A surface that mixes charged side chains with patches of hydrocarbon poses a double problem: a binder must cover the nonpolar parts while finding partners for the polar groups it shields from water. The site here, on a MIP18 family-like domain-containing protein from Lactobacillaceae, was of this kind, and the binder was an antibody Fv. All structures and outcomes below were computed, and none was tested by experiment.

Target sequence: MATDEQKEKILTALENVIDPELGIDIVNLGLVYDVDLDEDGLATVNMTLTTMGCPLTDYLSDQINTALKVLPEVDDVDIELVWYPQWTPEMMSRYARISLGIG

Starting design: VH: EVQLVESGGGLVQPGGSLKLSCAASGFRLRIRSINWVRQAPGKGLEWVARIDNVFDLYDTYYADSVKDRFTISRDDSKNTAYLQMNNLKTEDTAVYYCARKTPYRLGGWDYWGQGTLVTVSS VL: QTVVTQEPSLTVSPGGTVTLTCGSSTGAVTGFHRPNWVQQKPGQAPRGLIGSTSYRLSGTPARFSGSLLGGKAALTLSGVQPEDEAEYYCLLEYGGYAVFGGGTKLTVL

Computed backbone of the complex, before any changes:
Amino acid sequence: MATDEQKEKILTALENVIDPELGIDIVNLGLVYDVDLDEDGLATVNMTLTTMGCPLTDYLSDQINTALKVLPEVDDVDIELVWYPQWTPEMMSRYARISLGIG
Amino acid sequence: EVQLVESGGGLVQPGGSLKLSCAASGFRLRIRSINWVRQAPGKGLEWVARIDNVFDLYDTYYADSVKDRFTISRDDSKNTAYLQMNNLKTEDTAVYYCARKTPYRLGGWDYWGQGTLVTVSS
Amino acid sequence: QTVVTQEPSLTVSPGGTVTLTCGSSTGAVTGFHRPNWVQQKPGQAPRGLIGSTSYRLSGTPARFSGSLLGGKAALTLSGVQPEDEAEYYCLLEYGGYAVFGGGTKLTVL
Repeated sequence: MATDEQKEKILTALENVIDPELGIDIVNLGLVYDVDLDEDGLATVNMTLTTMGCPLTDYLSDQINTALKVLPEVDDVDIELVWYPQWTPEMMSRYARISLGIG
Repeated sequence: EVQLVESGGGLVQPGGSLKLSCAASGFRLRIRSINWVRQAPGKGLEWVARIDNVFDLYDTYYADSVKDRFTISRDDSKNTAYLQMNNLKTEDTAVYYCARKTPYRLGGWDYWGQGTLVTVSS
Repeated sequence: QTVVTQEPSLTVSPGGTVTLTCGSSTGAVTGFHRPNWVQQKPGQAPRGLIGSTSYRLSGTPARFSGSLLGGKAALTLSGVQPEDEAEYYCLLEYGGYAVFGGGTKLTVL
């Protein structure tokens, strides 16, 4: 189970993962529901997408792996896509909502 | 290792002012929202104020009972949040706690400080 | 005036199961209210147990679970221990504001 410091490092690294359609990182979009890191260096990212069946899943998977494997504690990445609770625009940070013209 | 330590409480007369501090250690405050919650003697918990993290543009929110008298602020470089309390009233007498939220959207108010006592009395 | 309502007190036997509820005067409680459950023992600071309806916070025993039930947030304790005797507060978020319930005093007899 990850420490608070490890979770913060993982979330900060995920700020580098940009949704190519929206131009906003997946953390500010509110797509990351939880993160963890085990003793074997497996990082788990529990996340969702704004639309079901997004064709960019392989792209995002590659970007997440690249961003997290910069961290010396991370050997492998497991991405767990979940659809509950359903994502809504209220899950975005205010920075993201302003950037997208939603307020 | 995670700690929140409130300080700055004490005895003050009605109409007076106090500034509370919530010093964080074992984590960085930057991506956390901070809430102040108070508990009058023998009473339940009452939410007072919130300040959001850098990504939510440090937005602030106040309970109606304290609006225009209290100001929440933060200094992420000092890893500390503050509550400036002006025009204090006897009904503001309480133990004041600070609490953080997890940095994820699917989390909650995971750590609380031990509190600092504010007594407003003639 | 938004009011969050909890049972004032409940009693359960050691090893029993009890469910605490948390209702909103504004209508049904949903995930958008981000229900949290907080434990407070006499003379102690509050301790977070559950966030975002069902997310077990660090250090929370597995016997504590959160859910939505019948338009209310619910905290279920299965296999109750004597040390679970405490006051339990729920809180609901309304955009930027939060409102605590009045607390449920849980007695373990």

Numbering runs sequentially along each chain, and binder residues are marked VH or VL. In the starting model, CDR-H1 faced a target helix bearing Asp4, Glu8, Leu11 and Glu15. CDR-H2 reached from target Glu15 to Ser93, Arg94 and Tyr95, while CDR-H3 lay across target Leu11 and the strand carrying Tyr33 and Asp34. Each step was made on the best design so far, called the baseline, and compared with it.

The first step changed VH Arg100 to Tyr and VH Tyr104 to Asn, and the variant's predicted engagement with the target faded. In CDR-H3, the arginine had formed a salt bridge with target Asp4, while the tyrosine had hydrogen-bonded to target Lys7 and rested against Leu11, Tyr33 and Asp34. The variant could not be placed reliably, so either the lost charge or the lost ring might have been responsible.

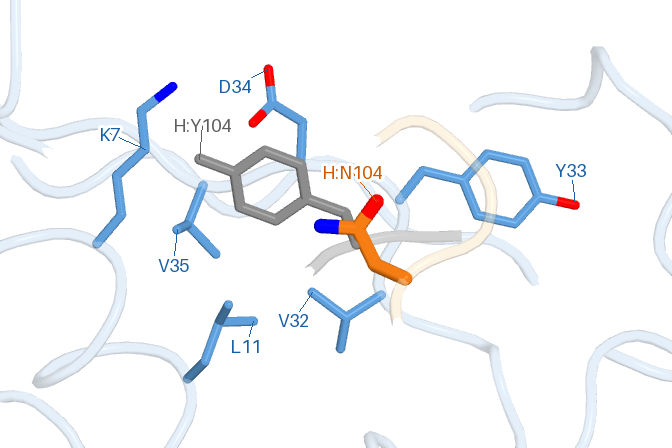
VH Tyr104 to Asn, with the old side chain gray, the new one orange, and target residues including Lys7, Leu11, Tyr33 and Asp34 blue. In every panel, a dashed line is a polar contact in that particular model; some don't hold up in repeat predictions, and the text doesn't count them.

For VH Phe55 to Tyr, in CDR-H2, affinity was estimated to be far higher than that of the baseline. The phenylalanine had lain against target Glu15 and Asn28, its backbone hydrogen-bonded to that of target Tyr95. Tyrosine kept that bond, packed against target Glu15 and Val27, and added a hydrogen bond to Glu15 and a backbone hydrogen bond to target Ser93. The added hydroxyl probably helped by giving a partner to a carboxylate that the ring already shielded. Although VH Tyr104 lost its bond to target Lys7, this design became the baseline.

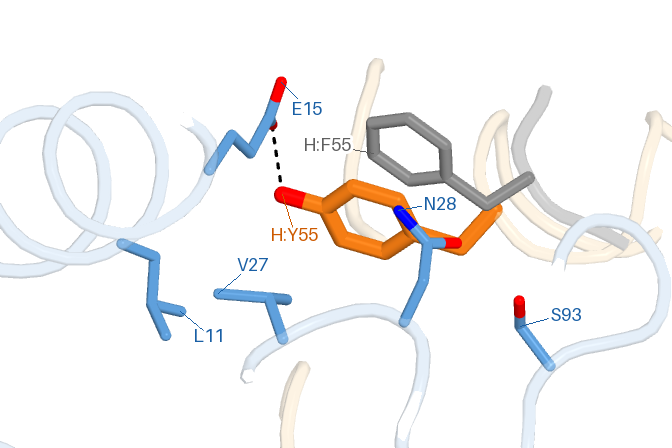
VH Phe55 to Tyr beside target Glu15, Val27, Asn28 and Ser93.

With VH Tyr55 to Asp installed, the Fv was predicted to be a far inferior binder. No dependable arrangement of the complex emerged. Aspartate has no ring to lay against target Val27, and its charge would plausibly repel target Glu15, to which the tyrosine had hydrogen-bonded.

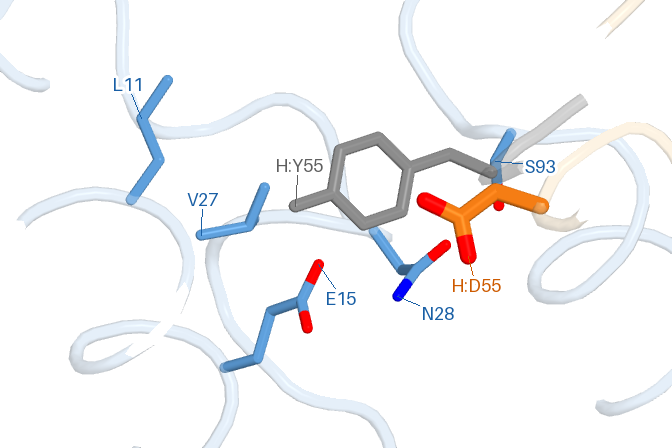
VH Tyr55 to Asp beside target Leu11, Glu15 and Val27.

When the binder underwent VH Leu57 to Ile and VH Tyr104 to Leu, its complex was expected to form much less readily. In the baseline, VH Leu57 in CDR-H2 touched target Arg94 and Tyr95, and VH Tyr104 spanned target Leu11, Tyr33, Asp34 and Val35. The new contacts were too uncertain to read, but both replacements were nonpolar, suggesting that hydrophobicity alone was insufficient at one or both positions.

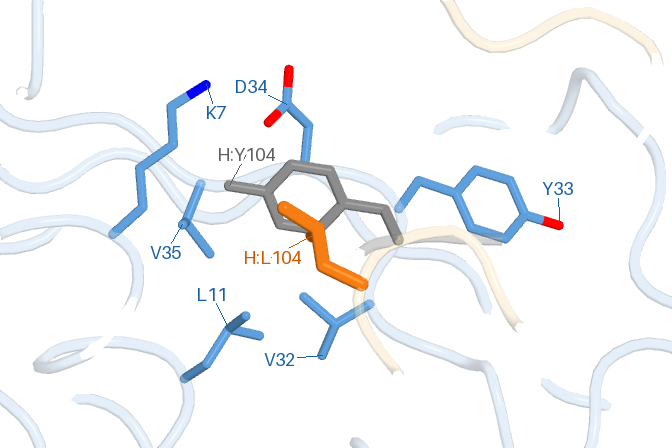
VH Tyr104 to Leu near target Leu11, Tyr33, Asp34 and Val35.

The binder was next modified through VH Gly26 to Lys and VH Tyr104 to Glu, and its computed affinity fell. The CDR-H1 glycine had only grazed target Asp4 and Glu5, and the lysine found no lasting partner. The glutamate gained a salt bridge with target Lys7, but gave up packing against target Leu11 and Val35 and brought negative charge close to Asp34. The salt bridge apparently did not repay the combined costs.

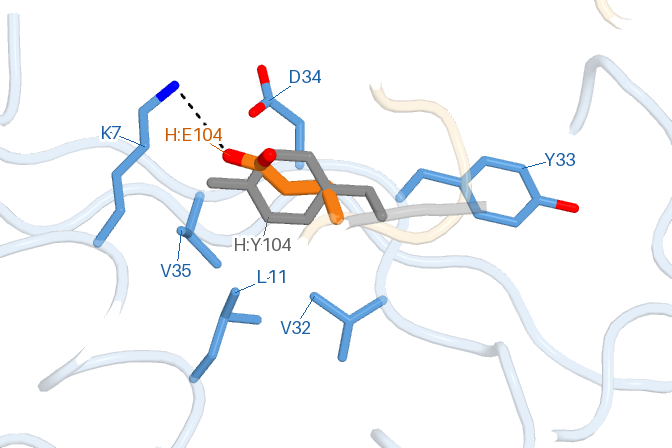
VH Tyr104 to Glu near target Lys7, Tyr33 and Asp34.

Introduced together, VH Tyr55 to Asn and VH Tyr104 to Trp were a large setback for predicted binding. The model offered no trustworthy placement. Asparagine was probably too short to reproduce the tyrosine's contacts with target Glu15 and Val27, and tryptophan may have fitted poorly between target Leu11 and the strand, but the two effects could not be separated.

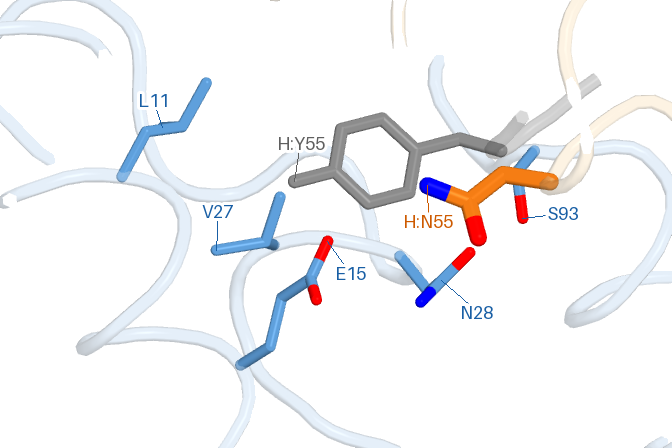
VH Tyr55 to Asn beside target Glu15, Val27 and Asn28.

In the variant combining VH Arg28 to Lys with VH Tyr55 to Phe, modelled engagement faded sharply. The CDR-H1 arginine had leaned on target Glu8, which lysine scarcely reached. Phenylalanine kept its packing against target Glu15 and the backbone bond with Tyr95, but lost the hydrogen bonds to Glu15 and Ser93 and the contact with Val27. Because this reversed the second step, the missing hydroxyl was the likelier cause.

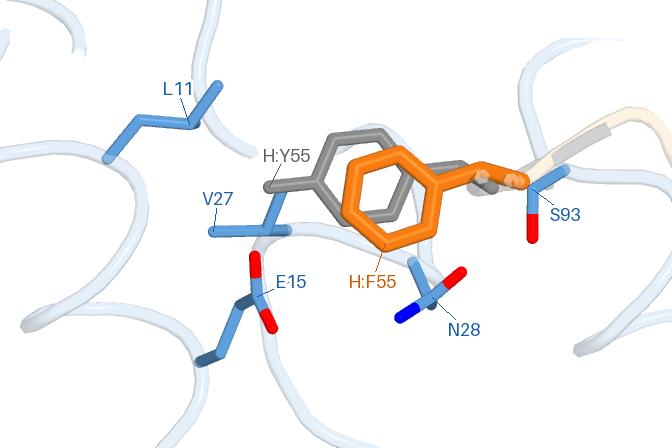
VH Tyr55 to Phe beside target Glu15, Val27 and Ser93.

For VH Ile31 to Tyr with VH Arg105 to Met, affinity was estimated to be far below that of the baseline. The CDR-H1 isoleucine had sat against target Glu8. The CDR-H3 arginine had hydrogen-bonded to the backbone of target Met91 and touched Met91 and Ser93. Methionine's side chain cannot donate such a bond, and tyrosine might have crowded the helix, but without a reliable structure both ideas remained conjecture.

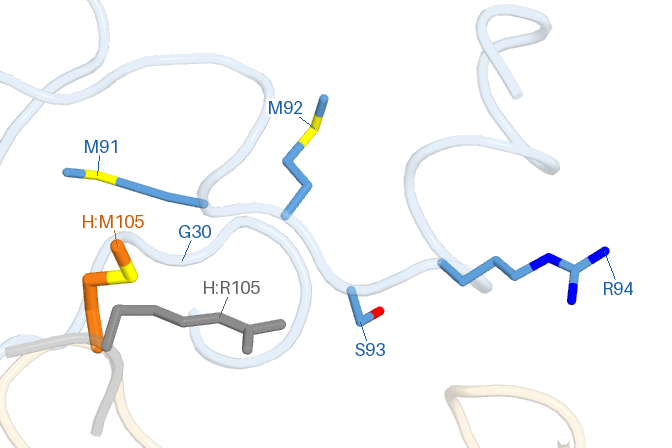
VH Arg105 to Met near target Met91, Met92 and Ser93.

With VH Ile31 to Leu and VL Gly31 to Asp installed, the Fv was predicted to be a superior binder, and both substitutions were carried forward. Leucine retained the contact with target Glu8 and also reached target Leu11, perhaps because it branches farther from the backbone. In CDR-L1, neither the glycine nor the aspartate touched the target consistently. The contacts thus pointed to the leucine, although no variant isolated it.

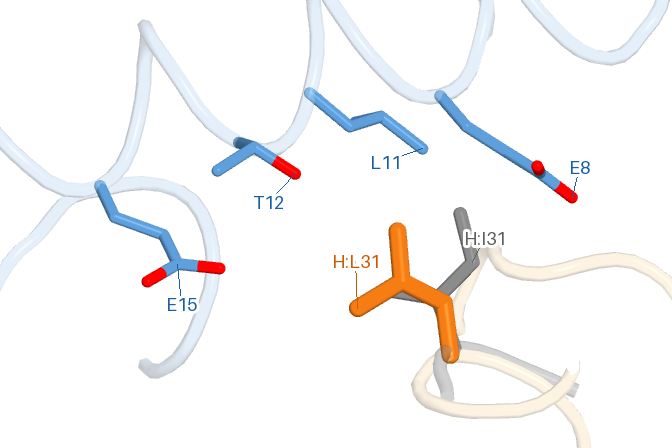
VH Ile31 to Leu beside target Glu8, Leu11, Thr12 and Glu15.

When CDR-H2 underwent VH Asp56 to Ile and VH Asp59 to Glu, the complex was expected to form far less readily. Isoleucine traded a hydrogen bond to the backbone of target Arg94 for packing against Ser93 and Arg94. Glutamate preserved the salt bridge with that arginine but no longer packed against it. Leaving a backbone group without its partner may have been costly, although contacts also shifted in CDR-H1 and CDR-H3.

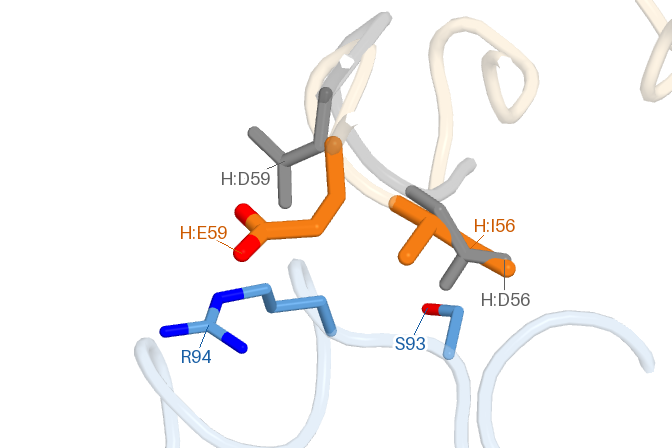
VH Asp56 to Ile and VH Asp59 to Glu beside target Ser93 and Arg94.

Through VH Tyr104 to Asp and VL Ser54 to Thr, the binder's computed affinity fell steeply. The tyrosine had covered target Leu11, Tyr33, Asp34 and Val35 and, in this baseline, hydrogen-bonded to Asp34. Aspartate lost all of this and set one carboxylate near another. The CDR-L2 substitution removed only a glancing contact with target Tyr84, so the VH change seemed the more damaging.

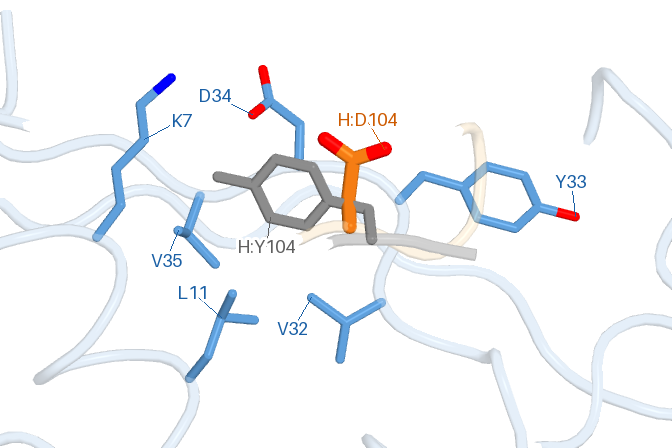
VH Tyr104 to Asp near target Leu11, Tyr33, Asp34 and Val35.

Introduced as a pair, VH Arg28 to Lys and VH Asp59 to Glu were roughly neutral for predicted binding, and the baseline was retained. Lysine kept the backbone hydrogen bond to target Glu8, while glutamate packed against target Arg94 without the former salt bridge. Each substitution had appeared in an earlier losing pair, so their tolerance here cast more suspicion on their partners there, VH Phe55 and VH Ile56.

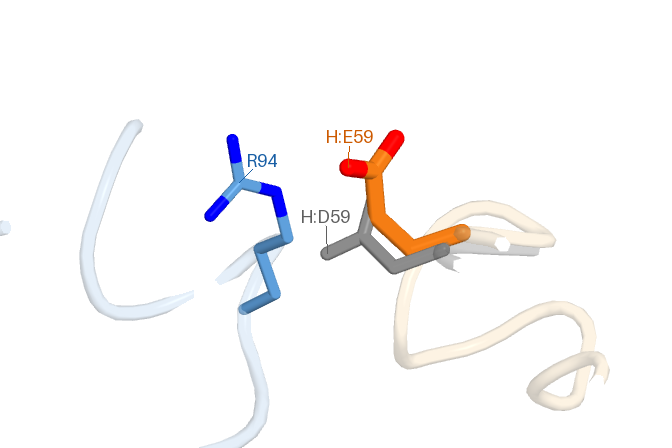
VH Asp59 to Glu beside target Arg94.

In the variant with VH Leu57 to Tyr and VH Arg105 to Gly, predicted engagement weakened greatly. The tyrosine stayed against target Arg94 but touched Ile98 instead of Tyr95. Glycine made a backbone-to-backbone bond with target Met91 but lacked the arginine's packing. Elsewhere, VH Leu31 parted from target Glu8 and VH Tyr55 from target Val27, suggesting a wider disturbance.

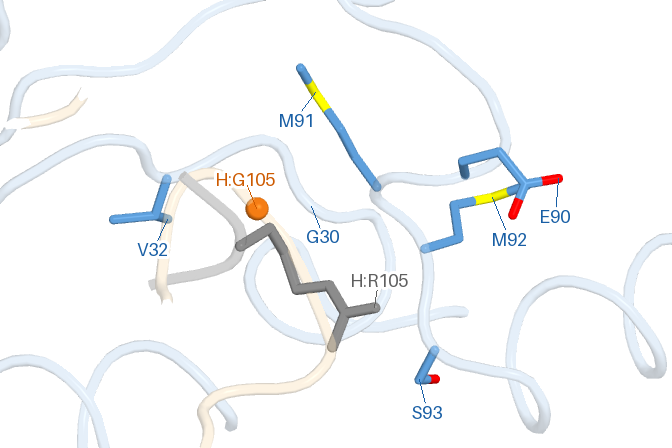
VH Arg105 to Gly near target Glu90, Met91 and Ser93.

For VH Arg105 to Gly alone, affinity was estimated to be far lower than that of the baseline. Both the hydrogen bond and the packing with target Met91 disappeared, and a backbone bond with target Val32 evidently did not compensate. Removing this arginine was therefore enough for a large predicted loss, probably through the missing contacts and perhaps through a looser loop.

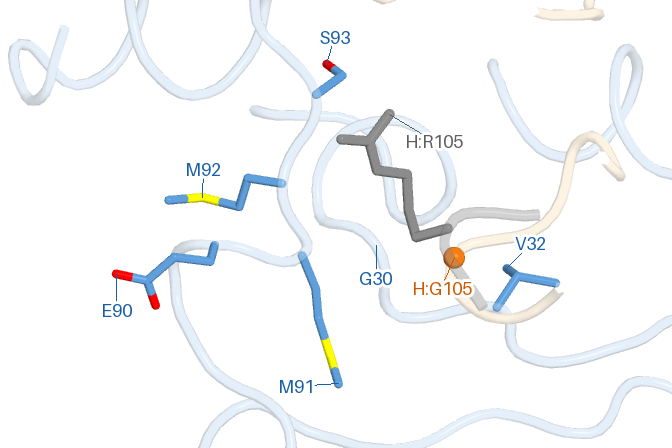
VH Arg105 to Gly near target Gly30, Val32 and Met91.

With VH Arg28 to Thr and VH Arg32 to Tyr installed, the Fv was modelled as a better binder and became the baseline. Threonine kept the backbone hydrogen bond to target Glu8 and added one through its side chain. VH Arg32 had only brushed target Asp4 and Glu8, whereas tyrosine both packed against Glu8 and hydrogen-bonded to it. Well-placed hydroxyls seemed to suit this carboxylate better than loosely held positive charges, though neither substitution could be credited alone. The gain came despite a lost salt bridge between VH Arg30 and target Glu15.

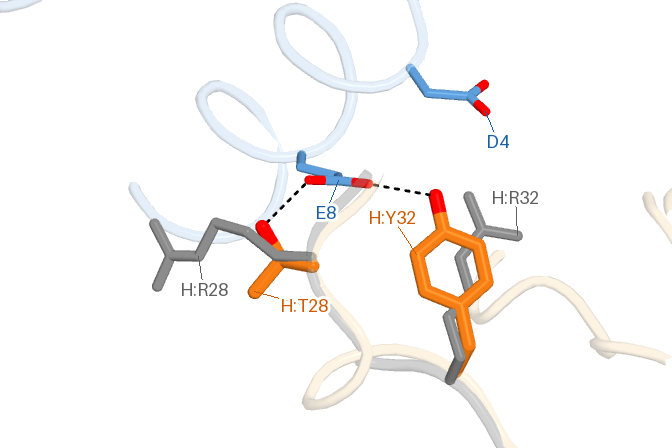
VH Arg32 to Tyr and VH Arg28 to Thr beside target Asp4 and Glu8.

When the binder underwent VL Phe32 to Asp, its complex was expected to form about as readily, and the baseline stood. The CDR-L1 ring had rested on target Thr88 and Met91, while the aspartate lay near the like charge of target Glu90. These contacts did not explain why the change was tolerated.

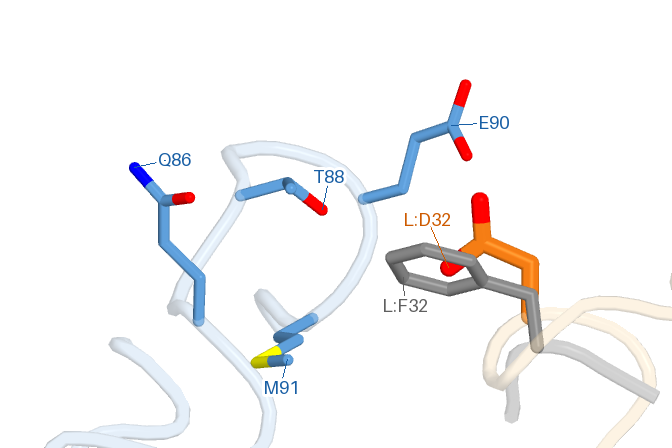
VL Phe32 to Asp near target Thr88, Glu90 and Met91.

The best design overall carried VH Arg28 to Thr, VH Ile31 to Leu, VH Arg32 to Tyr, VH Phe55 to Tyr and VL Gly31 to Asp. It was predicted to bind far better than the start, with a confidently modelled interface. In that model VL Asp31 touched and hydrogen-bonded to target Tyr84, while VH Leu31 packed only against target Glu8, further reason to leave the credit for their joint gain open.

Final design: VH: EVQLVESGGGLVQPGGSLKLSCAASGFTLRLYSINWVRQAPGKGLEWVARIDNVYDLYDTYYADSVKDRFTISRDDSKNTAYLQMNNLKTEDTAVYYCARKTPYRLGGWDYWGQGTLVTVSS VL: QTVVTQEPSLTVSPGGTVTLTCGSSTGAVTDFHRPNWVQQKPGQAPRGLIGSTSYRLSGTPARFSGSLLGGKAALTLSGVQPEDEAEYYCLLEYGGYAVFGGGTKLTVL

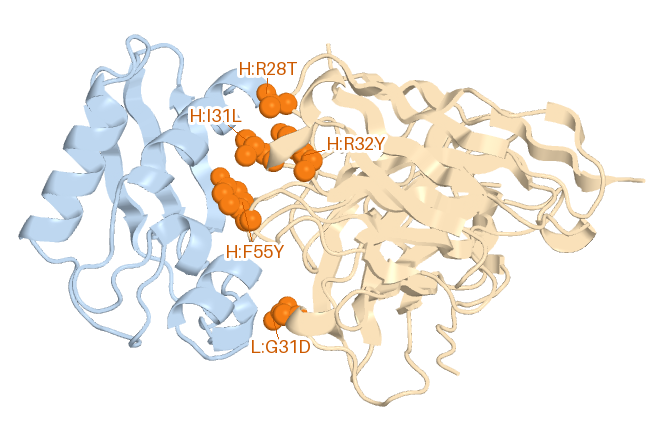
The whole final complex, with the target pale blue, the binder pale orange and the side chains that differ from the start as orange spheres.

For this target, the predictions most clearly favored tyrosine at VH 55, offering a ring and a hydroxyl to target Glu15, and arginine at VH 105, against target Met91. On the weaker evidence of paired substitutions, they favored tyrosine at VH 104 over target Leu11 and Val35, aspartate at VH 56 and leucine at VH 57 beside target Arg94, and hydroxyl-bearing VH Thr28 and Tyr32 with nonpolar VH Leu31 around target Glu8. VH 59 and VL 32 tolerated some change. The predictions argued against replacing the tyrosine at VH 55 or VH 104, particularly with an acid facing target Glu15 or Asp34, and against stripping the side chain from VH 105.